# Fitting a nanobody to a bacterial DNA repair protein

This site posed a mixed chemical problem: exposed strand backbone, clustered acidic side chains and hydrophobic patches lay close together, each calling for a different partner. The target was a DNA repair protein from Pseudomonadota, possibly a single domain, and the binder was a nanobody.

Target sequence: MNTMTVDDFHATIEFDPELDMFRGEILGLNGGADFYGKNPKELRTELKRSLQTFLDVCKEKGIEPRRHIA

Starting nanobody: QVQLQESGGGLVQAGGSLRLSCAASGQTYSIYLMGWFRQAPGKEREFVALINWNSDSTYYADSVQGRFTISRDNAETTVYLQMNSLKPEDTAVYYCAAIEGRSFGSRGYSRYWGQGTQVTVSS

The predicted pose of the binder on its target:
């Protein structure tokens, strides 16, 4: 399993043949914030962007962004 | 559920232009990517263009880079594909696609497809 880490958030990365892109799933969130990219640099950028969107909504709504798991 | 409605296909001479539209309705808040795929007779469906709904980042297949432009309208959850410098090789049924990737609480992962619109480029 391929993984990527940005700002203490971990994501799994898998190839998506239908989109011809790599798909990422950010782990440990109280919800979901997927991202897509063609290469590692783009994937890190998209992870940060998707995570930022999720965190911003959580702050606005008063939602705890992380699930409480080890 | 998300419903997708394409329009704008047709017949055009090589070198010409067409503009495709796709409107999404239903539960559109979860959409991460929207865009276009195409399928020519006897071939597998292939990626054409996608737009990231948060960042406006765009992605194109190599075969259309520089000729096609994807854009969107937030008010109606609509994407457009401006196709310039069309070639006979661009002849295909063009399918709108919407890919989910945002949620709070439980997760779902779904891809929605339109019924397709025919684009025919004559030489």
């Amino acid at each position: 399993m391929n993984t990527m880490t940005v700002d203490d958030f971990h994501a799994t990365i898998e190839f998506d043949p239908e989109l011809d892109m790599f798909r990422g799933e950010i782990l440990g969130l109280n919800g979901g914030a997927d991202f897509y990219g063609k290469n590692p640099k783009e994937l890190r950028t998209e992870l940060k962007r998707s995570l930022q969107t999720f965190l911003d909504v959580c702050k606005e709504k008063g939602i705890e962004p992380r699930r409480h798991i080890a | 559920q998300v419903q997708l409605q394409e329009s704008g296909g047709g017949l055009v001479q090589a070198g010409g232009s067409l503009r495709l539209s796709c409107a999404a309705s239903g539960q559109t808040y979860s959409i991460y990517l929207m865009g276009w795929f195409r399928q020519a007779p006897g071939k597998e469906r292939e990626f054409v263009a996608l737009i990231n709904w948060n960042s406006d980042s765009t992605y194109y297949a190599d075969s259309v880079q520089g000729r096609f432009t994807i854009s969107r309208d937030n008010a109606e959850t609509t994407v457009y594909l401006q196709m310039n410098s069309l070639k006979p090789e661009d002849t295909a049924v063009y399918y709108c696609a919407a890919i989910e990737g945002r949620s709070f609480g439980s997760r779902g992962y779904s891809r929605y497809w339109g019924q397709g619109t025919q684009v025919t480029v004559s030489s």

All structures and effects were computed by comparing predicted interfaces, and none was measured. Numbering runs sequentially along each chain, without an antibody scheme. Every substitution was made in the binder, on the current lead, which was initially the starting nanobody.

## Leucine 33 to tyrosine

On this prediction, the substitution would weaken binding. Leu33 in CDR1 had packed against target Tyr36. The variant could not be docked reliably, leaving the cause unclear.

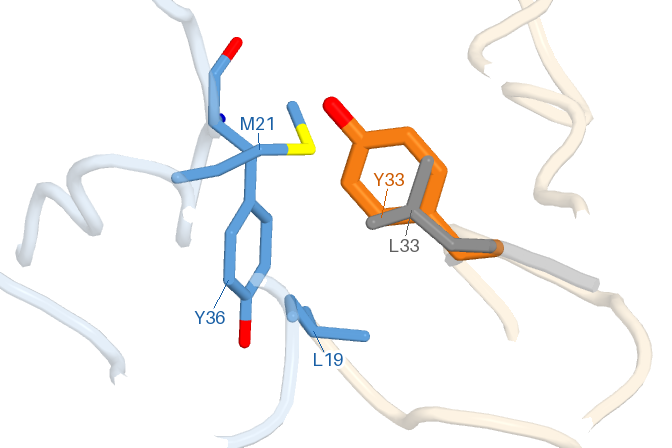
Leucine 33 to tyrosine near target Leu19, Met21 and Tyr36, with the old side chain gray, the new orange and the target blue. Dashes in these pictures mark polar contacts in a single prediction; only those that persist from model to model count as bonds in the text.

## Tyrosine 59 to lysine

After this substitution, the binder showed a predicted loss in affinity. Tyr59 in CDR2 had rested on target Met21 and Glu42. No dependable pose emerged, but lysine may have been a poor replacement for that broad ring.

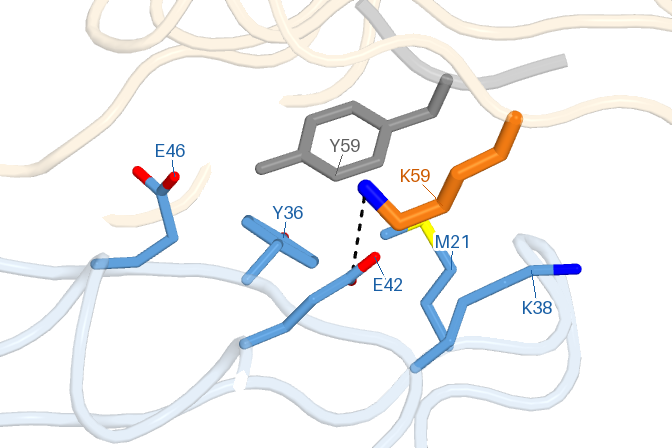
Tyrosine 59 to lysine near target Met21 and Glu42.

## Tyrosine 59 to tryptophan, arginine 102 to tyrosine

This design was predicted to bind about as strongly as the current lead, which stayed. Trp59 kept target Met21, packed against Glu46 and hydrogen-bonded to Glu42. In CDR3, Arg102 had only grazed target Gly32, whereas Tyr102 lay against Ala33, Ser50, Thr53 and Phe54. The extra packing brought no evident benefit.

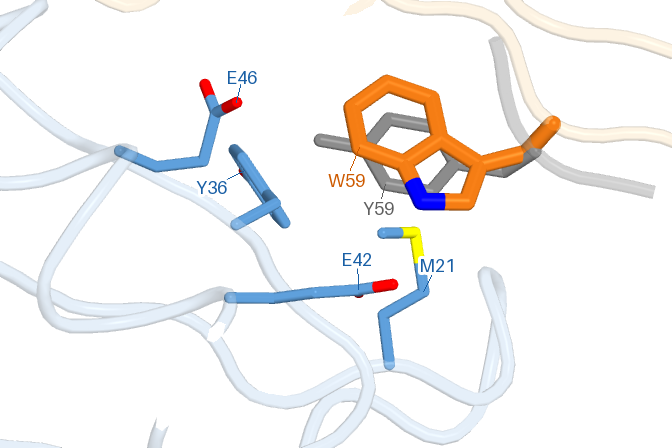
Tyrosine 59 to tryptophan near target Met21, Glu42 and Glu46.

## Asparagine 54 to tyrosine, arginine 102 to tyrosine

With both tyrosines present, the modelled hold was essentially unchanged, and neither was kept. Asn54 in CDR2 had lacked a stable contact, and Tyr54 only brushed target Arg49. Tyr102 covered the same patch as before.

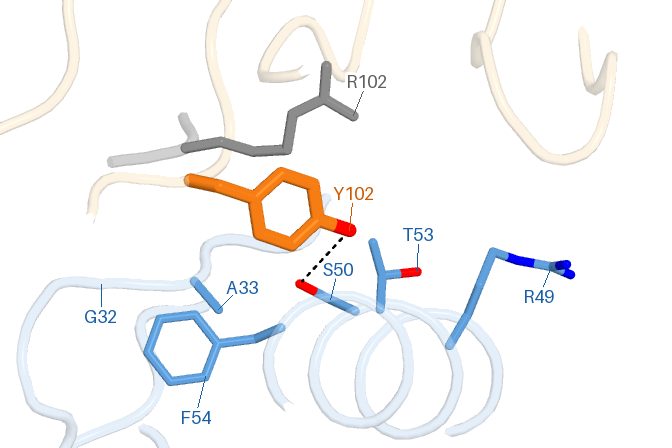
Arginine 102 to tyrosine near target Ala33, Ser50, Thr53 and Phe54.

## Leucine 50 to phenylalanine, glycine 105 to asparagine

These substitutions would leave predicted binding much the same, and were set aside. Phe50 packed on target Leu19 as leucine had. Asn105 preserved glycine's backbone hydrogen bond to target Asn30, which needs no particular side chain.

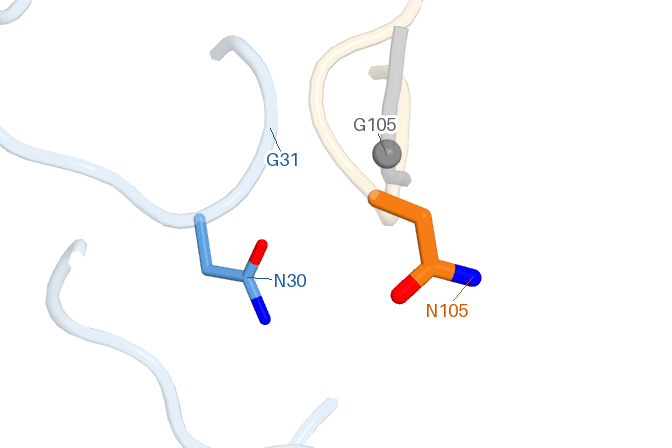
Glycine 105 to asparagine near target Asn30 and Gly31.

## Glycine 101 to alanine, arginine 111 to aspartate

Computed affinity fell, and no trustworthy pose emerged. In CDR3, Gly101 had bonded to the backbone of target Asp34, while Arg111 had formed salt bridges with target Asp16 and Glu18. Aspartate would plausibly repel those acids, although alanine may also have contributed.

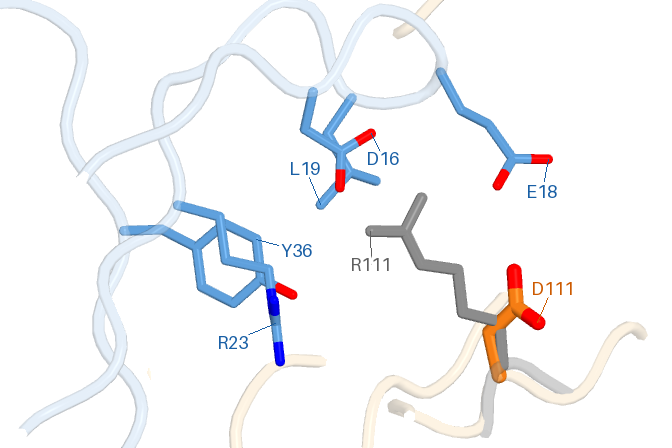
Arginine 111 to aspartate, laid onto the earlier pose, near target Asp16 and Glu18.

## Serine 57 to isoleucine, arginine 102 to tyrosine

This design was predicted to bind more strongly and became the current lead. Ser57 in CDR2 had made no lasting contact, and Ile57 only skimmed target Glu42 and Glu46. Tyr102 packed on target Ala33, Ser50 and Thr53, while binder Tyr109 traded its hydrogen bond to target Tyr36 for one to Asp34. Since earlier Tyr102 designs had merely tied, the gain could not be assigned to tyrosine alone.

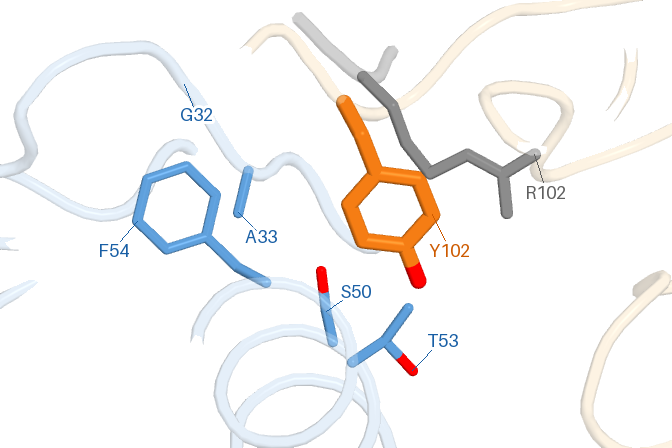
Arginine 102 to tyrosine near target Ala33, Ser50 and Thr53.

## Leucine 33 to tyrosine, tyrosine 102 to glutamine

With this pair, the predicted hold loosened and no reliable pose was found. Glutamine removed the ring covering target Ala33, Ser50 and Thr53, but Tyr33 had already fared poorly alone and could have explained the loss.

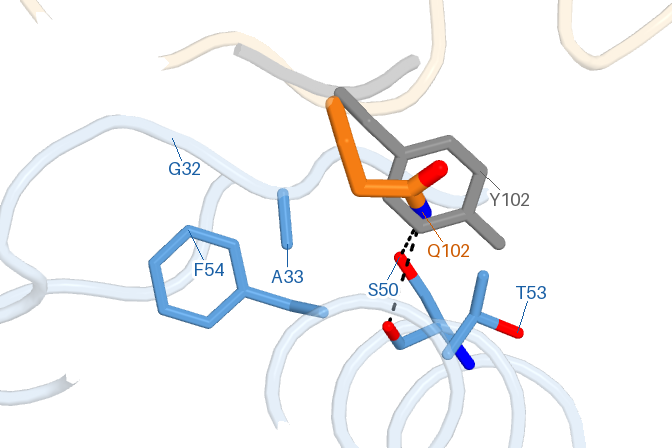
Tyrosine 102 to glutamine near target Ala33, Ser50 and Thr53.

## Leucine 33 to tyrosine, serine 106 to threonine

These substitutions would also weaken predicted binding. This time Tyr33 found a place against target Phe35 and Tyr36, hydrogen-bonding to Glu46 and the Tyr36 backbone. Binder Tyr32 lost its own bond to that backbone, suggesting that the neighbours competed. Thr106 gave up serine's faint contact with target Gly31.

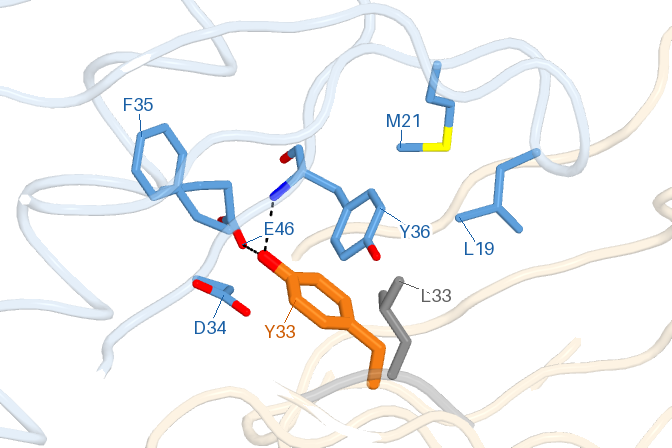
Leucine 33 to tyrosine near target Phe35, Tyr36 and Glu46.

## Tyrosine 109 to arginine

After this substitution, the binder showed a large gain in predicted affinity, giving a new lead. Tyr109 in CDR3 had packed on target Gly32 and Asp34 and hydrogen-bonded to the latter. Arg109 kept the packing and formed salt bridges with target Glu25 and Asp34, which apparently outweighed the nearby positive charge of target Arg23. Elsewhere, binder Arg45 paired with target Glu18, and binder Phe104 reached target Ile63.

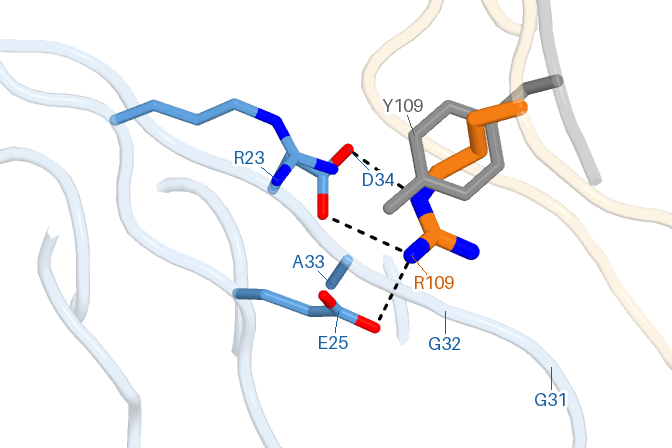
Tyrosine 109 to arginine near target Arg23, Glu25 and Asp34.

## Asparagine 52 to glycine, tyrosine 102 to valine

This design was predicted to bind less strongly than the current lead. Glycine removed the CDR2 hydrogen bond from Asn52 to target Glu46. The smaller Val102 touched target Thr53 and Phe54 but left Ala33 and Ser50, and CDR3 lost bonds to the target backbone at Asn30 and Gly32. Either substitution could have been responsible.

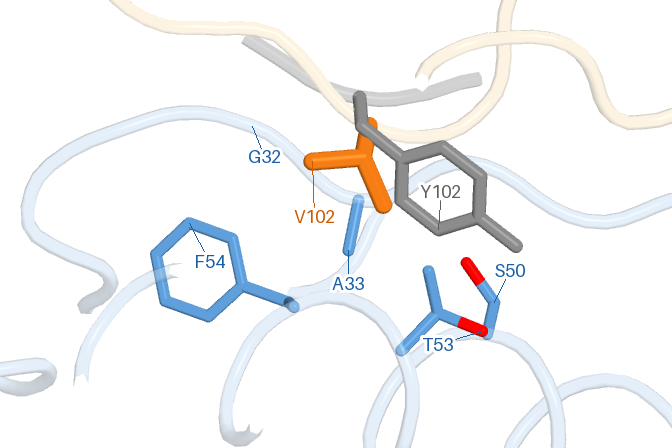
Tyrosine 102 to valine near target Ala33, Ser50, Thr53 and Phe54.

## Serine 103 to aspartate

With aspartate present, the modelled hold stayed level, so serine remained. Asp103 kept serine's hydrogen bonds to target Gly32 and added packing on Gly31. Losses at binder Phe104 and Gly105 may have offset that.

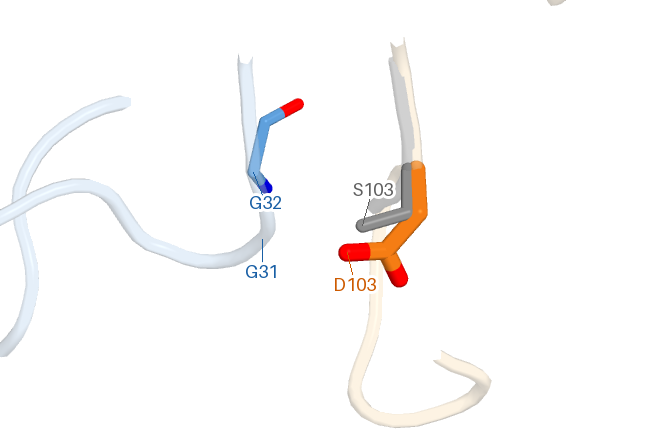
Serine 103 to aspartate near target Gly31 and Gly32.

## Tyrosine 32 to glutamine, asparagine 52 to arginine

On this prediction, the pair would weaken binding. Tyr32 in CDR1 had packed on target Phe35 and Tyr36 and hydrogen-bonded to Glu46 and the Tyr36 backbone. Gln32 bonded instead to target Ser50 and the Asp34 backbone. Arg52 formed salt bridges with target Glu42 and Glu46, which perhaps could not repay the lost aromatic packing.

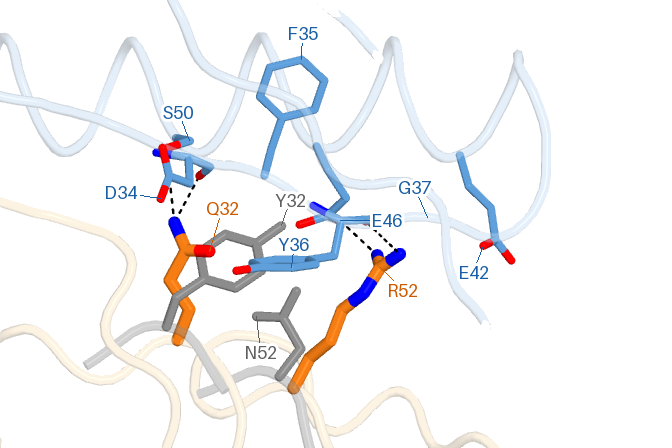
Tyrosine 32 to glutamine and asparagine 52 to arginine near target Phe35, Tyr36, Glu42 and Glu46.

## Isoleucine 57 to tyrosine, glycine 105 to lysine

Computed affinity remained on a par with the current lead, which was retained. Neither new residue held a contact. The backbone bonds from Gly105 to target Asn30 and Gly31 disappeared without apparent cost, suggesting they were dispensable.

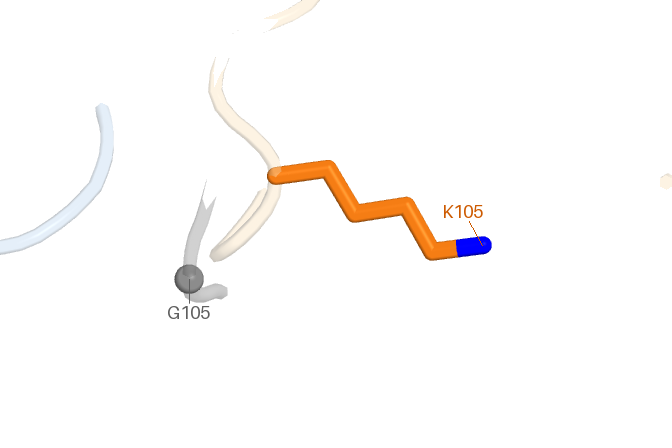
Glycine 105 to lysine, with the old binder laid onto the new pose and no target residue close enough to draw.

## Serine 103 to tyrosine, phenylalanine 104 to serine

This design was predicted to bind far less strongly. Phe104 had nestled against target Phe54, Val57, Cys58 and Ile63, whereas Ser104 merely brushed Asn30 and Gly31. Tyr103 kept the backbone pairing with target Gly32 but lost serine's side-chain bond. Vacating the hydrophobic patch probably hurt, though the substitutions were not separated.

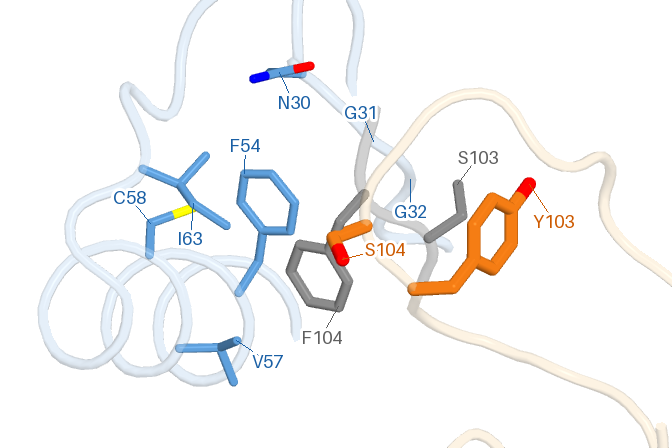
Serine 103 to tyrosine and phenylalanine 104 to serine near target Gly32, Phe54, Val57, Cys58 and Ile63.

## Glutamate 100 to tyrosine, tyrosine 102 to threonine

With these substitutions, the predicted hold loosened. Position 100 hardly reached target Asp34 with either residue. Thr102 touched only target Phe54, and binder Arg109 lost its salt bridge to target Glu25. A small residue at 102 may have supported the loop less well.

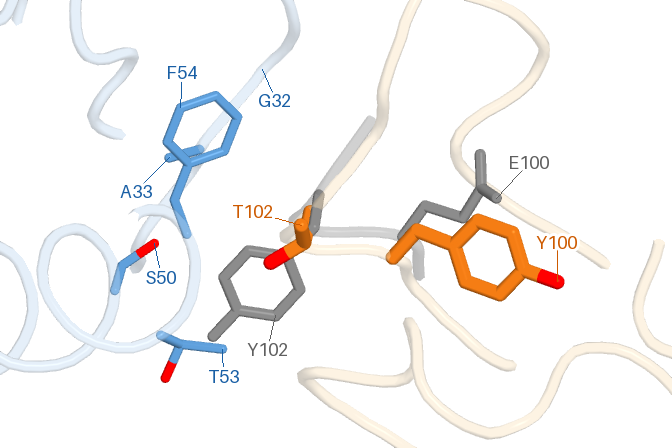
Glutamate 100 to tyrosine and tyrosine 102 to threonine, with target Ala33, Ser50, Thr53 and Phe54.

## Tyrosine 102 to phenylalanine, phenylalanine 104 to glutamate

This pair would make little difference to predicted binding, and was not kept. Phe102 reproduced tyrosine's packing, suggesting the hydroxyl mattered little. Glu104 left the hydrophobic patch but formed a salt bridge with target Lys61, perhaps supplying compensation that serine could not.

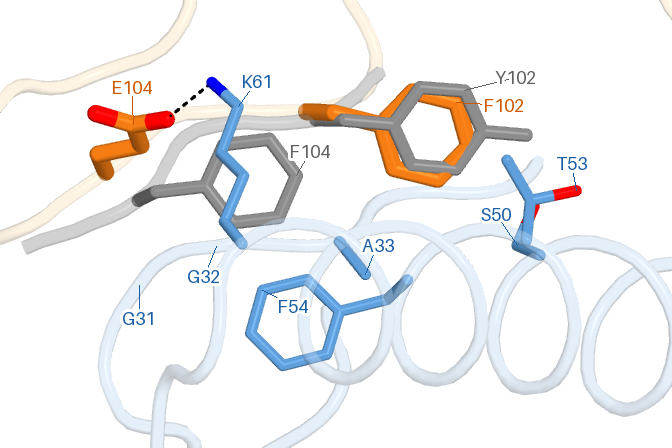
Tyrosine 102 to phenylalanine and phenylalanine 104 to glutamate near target Ala33, Thr53, Phe54 and Lys61.

## Asparagine 54 to tyrosine, glycine 105 to tyrosine

After these substitutions, predicted affinity rose, and this design became the current lead. Tyr54 packed on target Arg49 and Thr53, which asparagine had only grazed. Tyr105 kept the backbone bond to target Asn30, lost that to Gly31, and laid its ring against Asn30 and Ile63. Both rings added packing, so neither could claim sole credit.

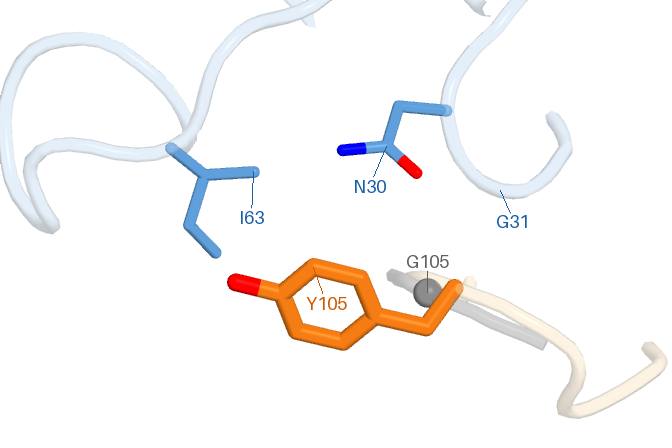
Glycine 105 to tyrosine near target Asn30, Gly31 and Ile63.

## Serine 55 to threonine, glycine 101 to serine

This design was predicted to bind less strongly than the current lead. Thr55 in CDR2 lost serine's packing on target Arg49 and barely reached Glu46. Ser101 kept the backbone bond to target Asp34, but binder Arg107 replaced Arg109 as the partner of target Glu25. A side chain at 101 may have shifted the loop, though it was never tested alone.

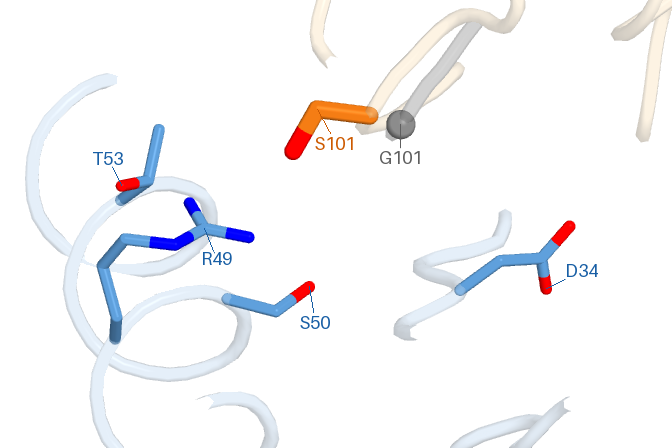
Glycine 101 to serine near target Asp34, Ser50 and Thr53.

## The final design and what this target favored

The best design carried Tyr54, Ile57, Tyr102, Tyr105 and Arg109. It had a confidently modelled interface and was predicted to bind far more strongly than the start.

Final nanobody: QVQLQESGGGLVQAGGSLRLSCAASGQTYSIYLMGWFRQAPGKEREFVALINWYSDITYYADSVQGRFTISRDNAETTVYLQMNSLKPEDTAVYYCAAIEGYSFYSRGRSRYWGQGTQVTVSS

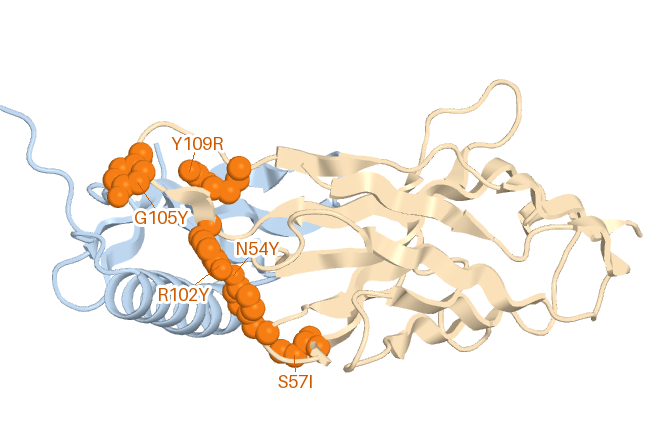
The final complex, with the target pale blue, the binder pale orange and the substituted side chains as orange spheres.

The predictions favored arginines facing the target's acids: binder Arg109 at Glu25 and Asp34, the clearest single gain, and binder Arg111 at Asp16 and Glu18. They also favored aromatic rings at binder positions 32, 54, 59, 102, 104 and 105, covering target Phe35, Tyr36, Met21 and the helix surface from Arg49 toward Ile63. Between these anchors, binder Gly101 and Ser103 paired with the target backbone, while binder Leu33 and Asn52 met target Tyr36 and Glu46.

The predictions disfavored tyrosine at binder position 33 and lysine at 59. On evidence from paired substitutions only, they also argued against an acid at 111, a side chain at 101, non-aromatic replacements at 32 or 102, and removing Phe104 without a compensating contact.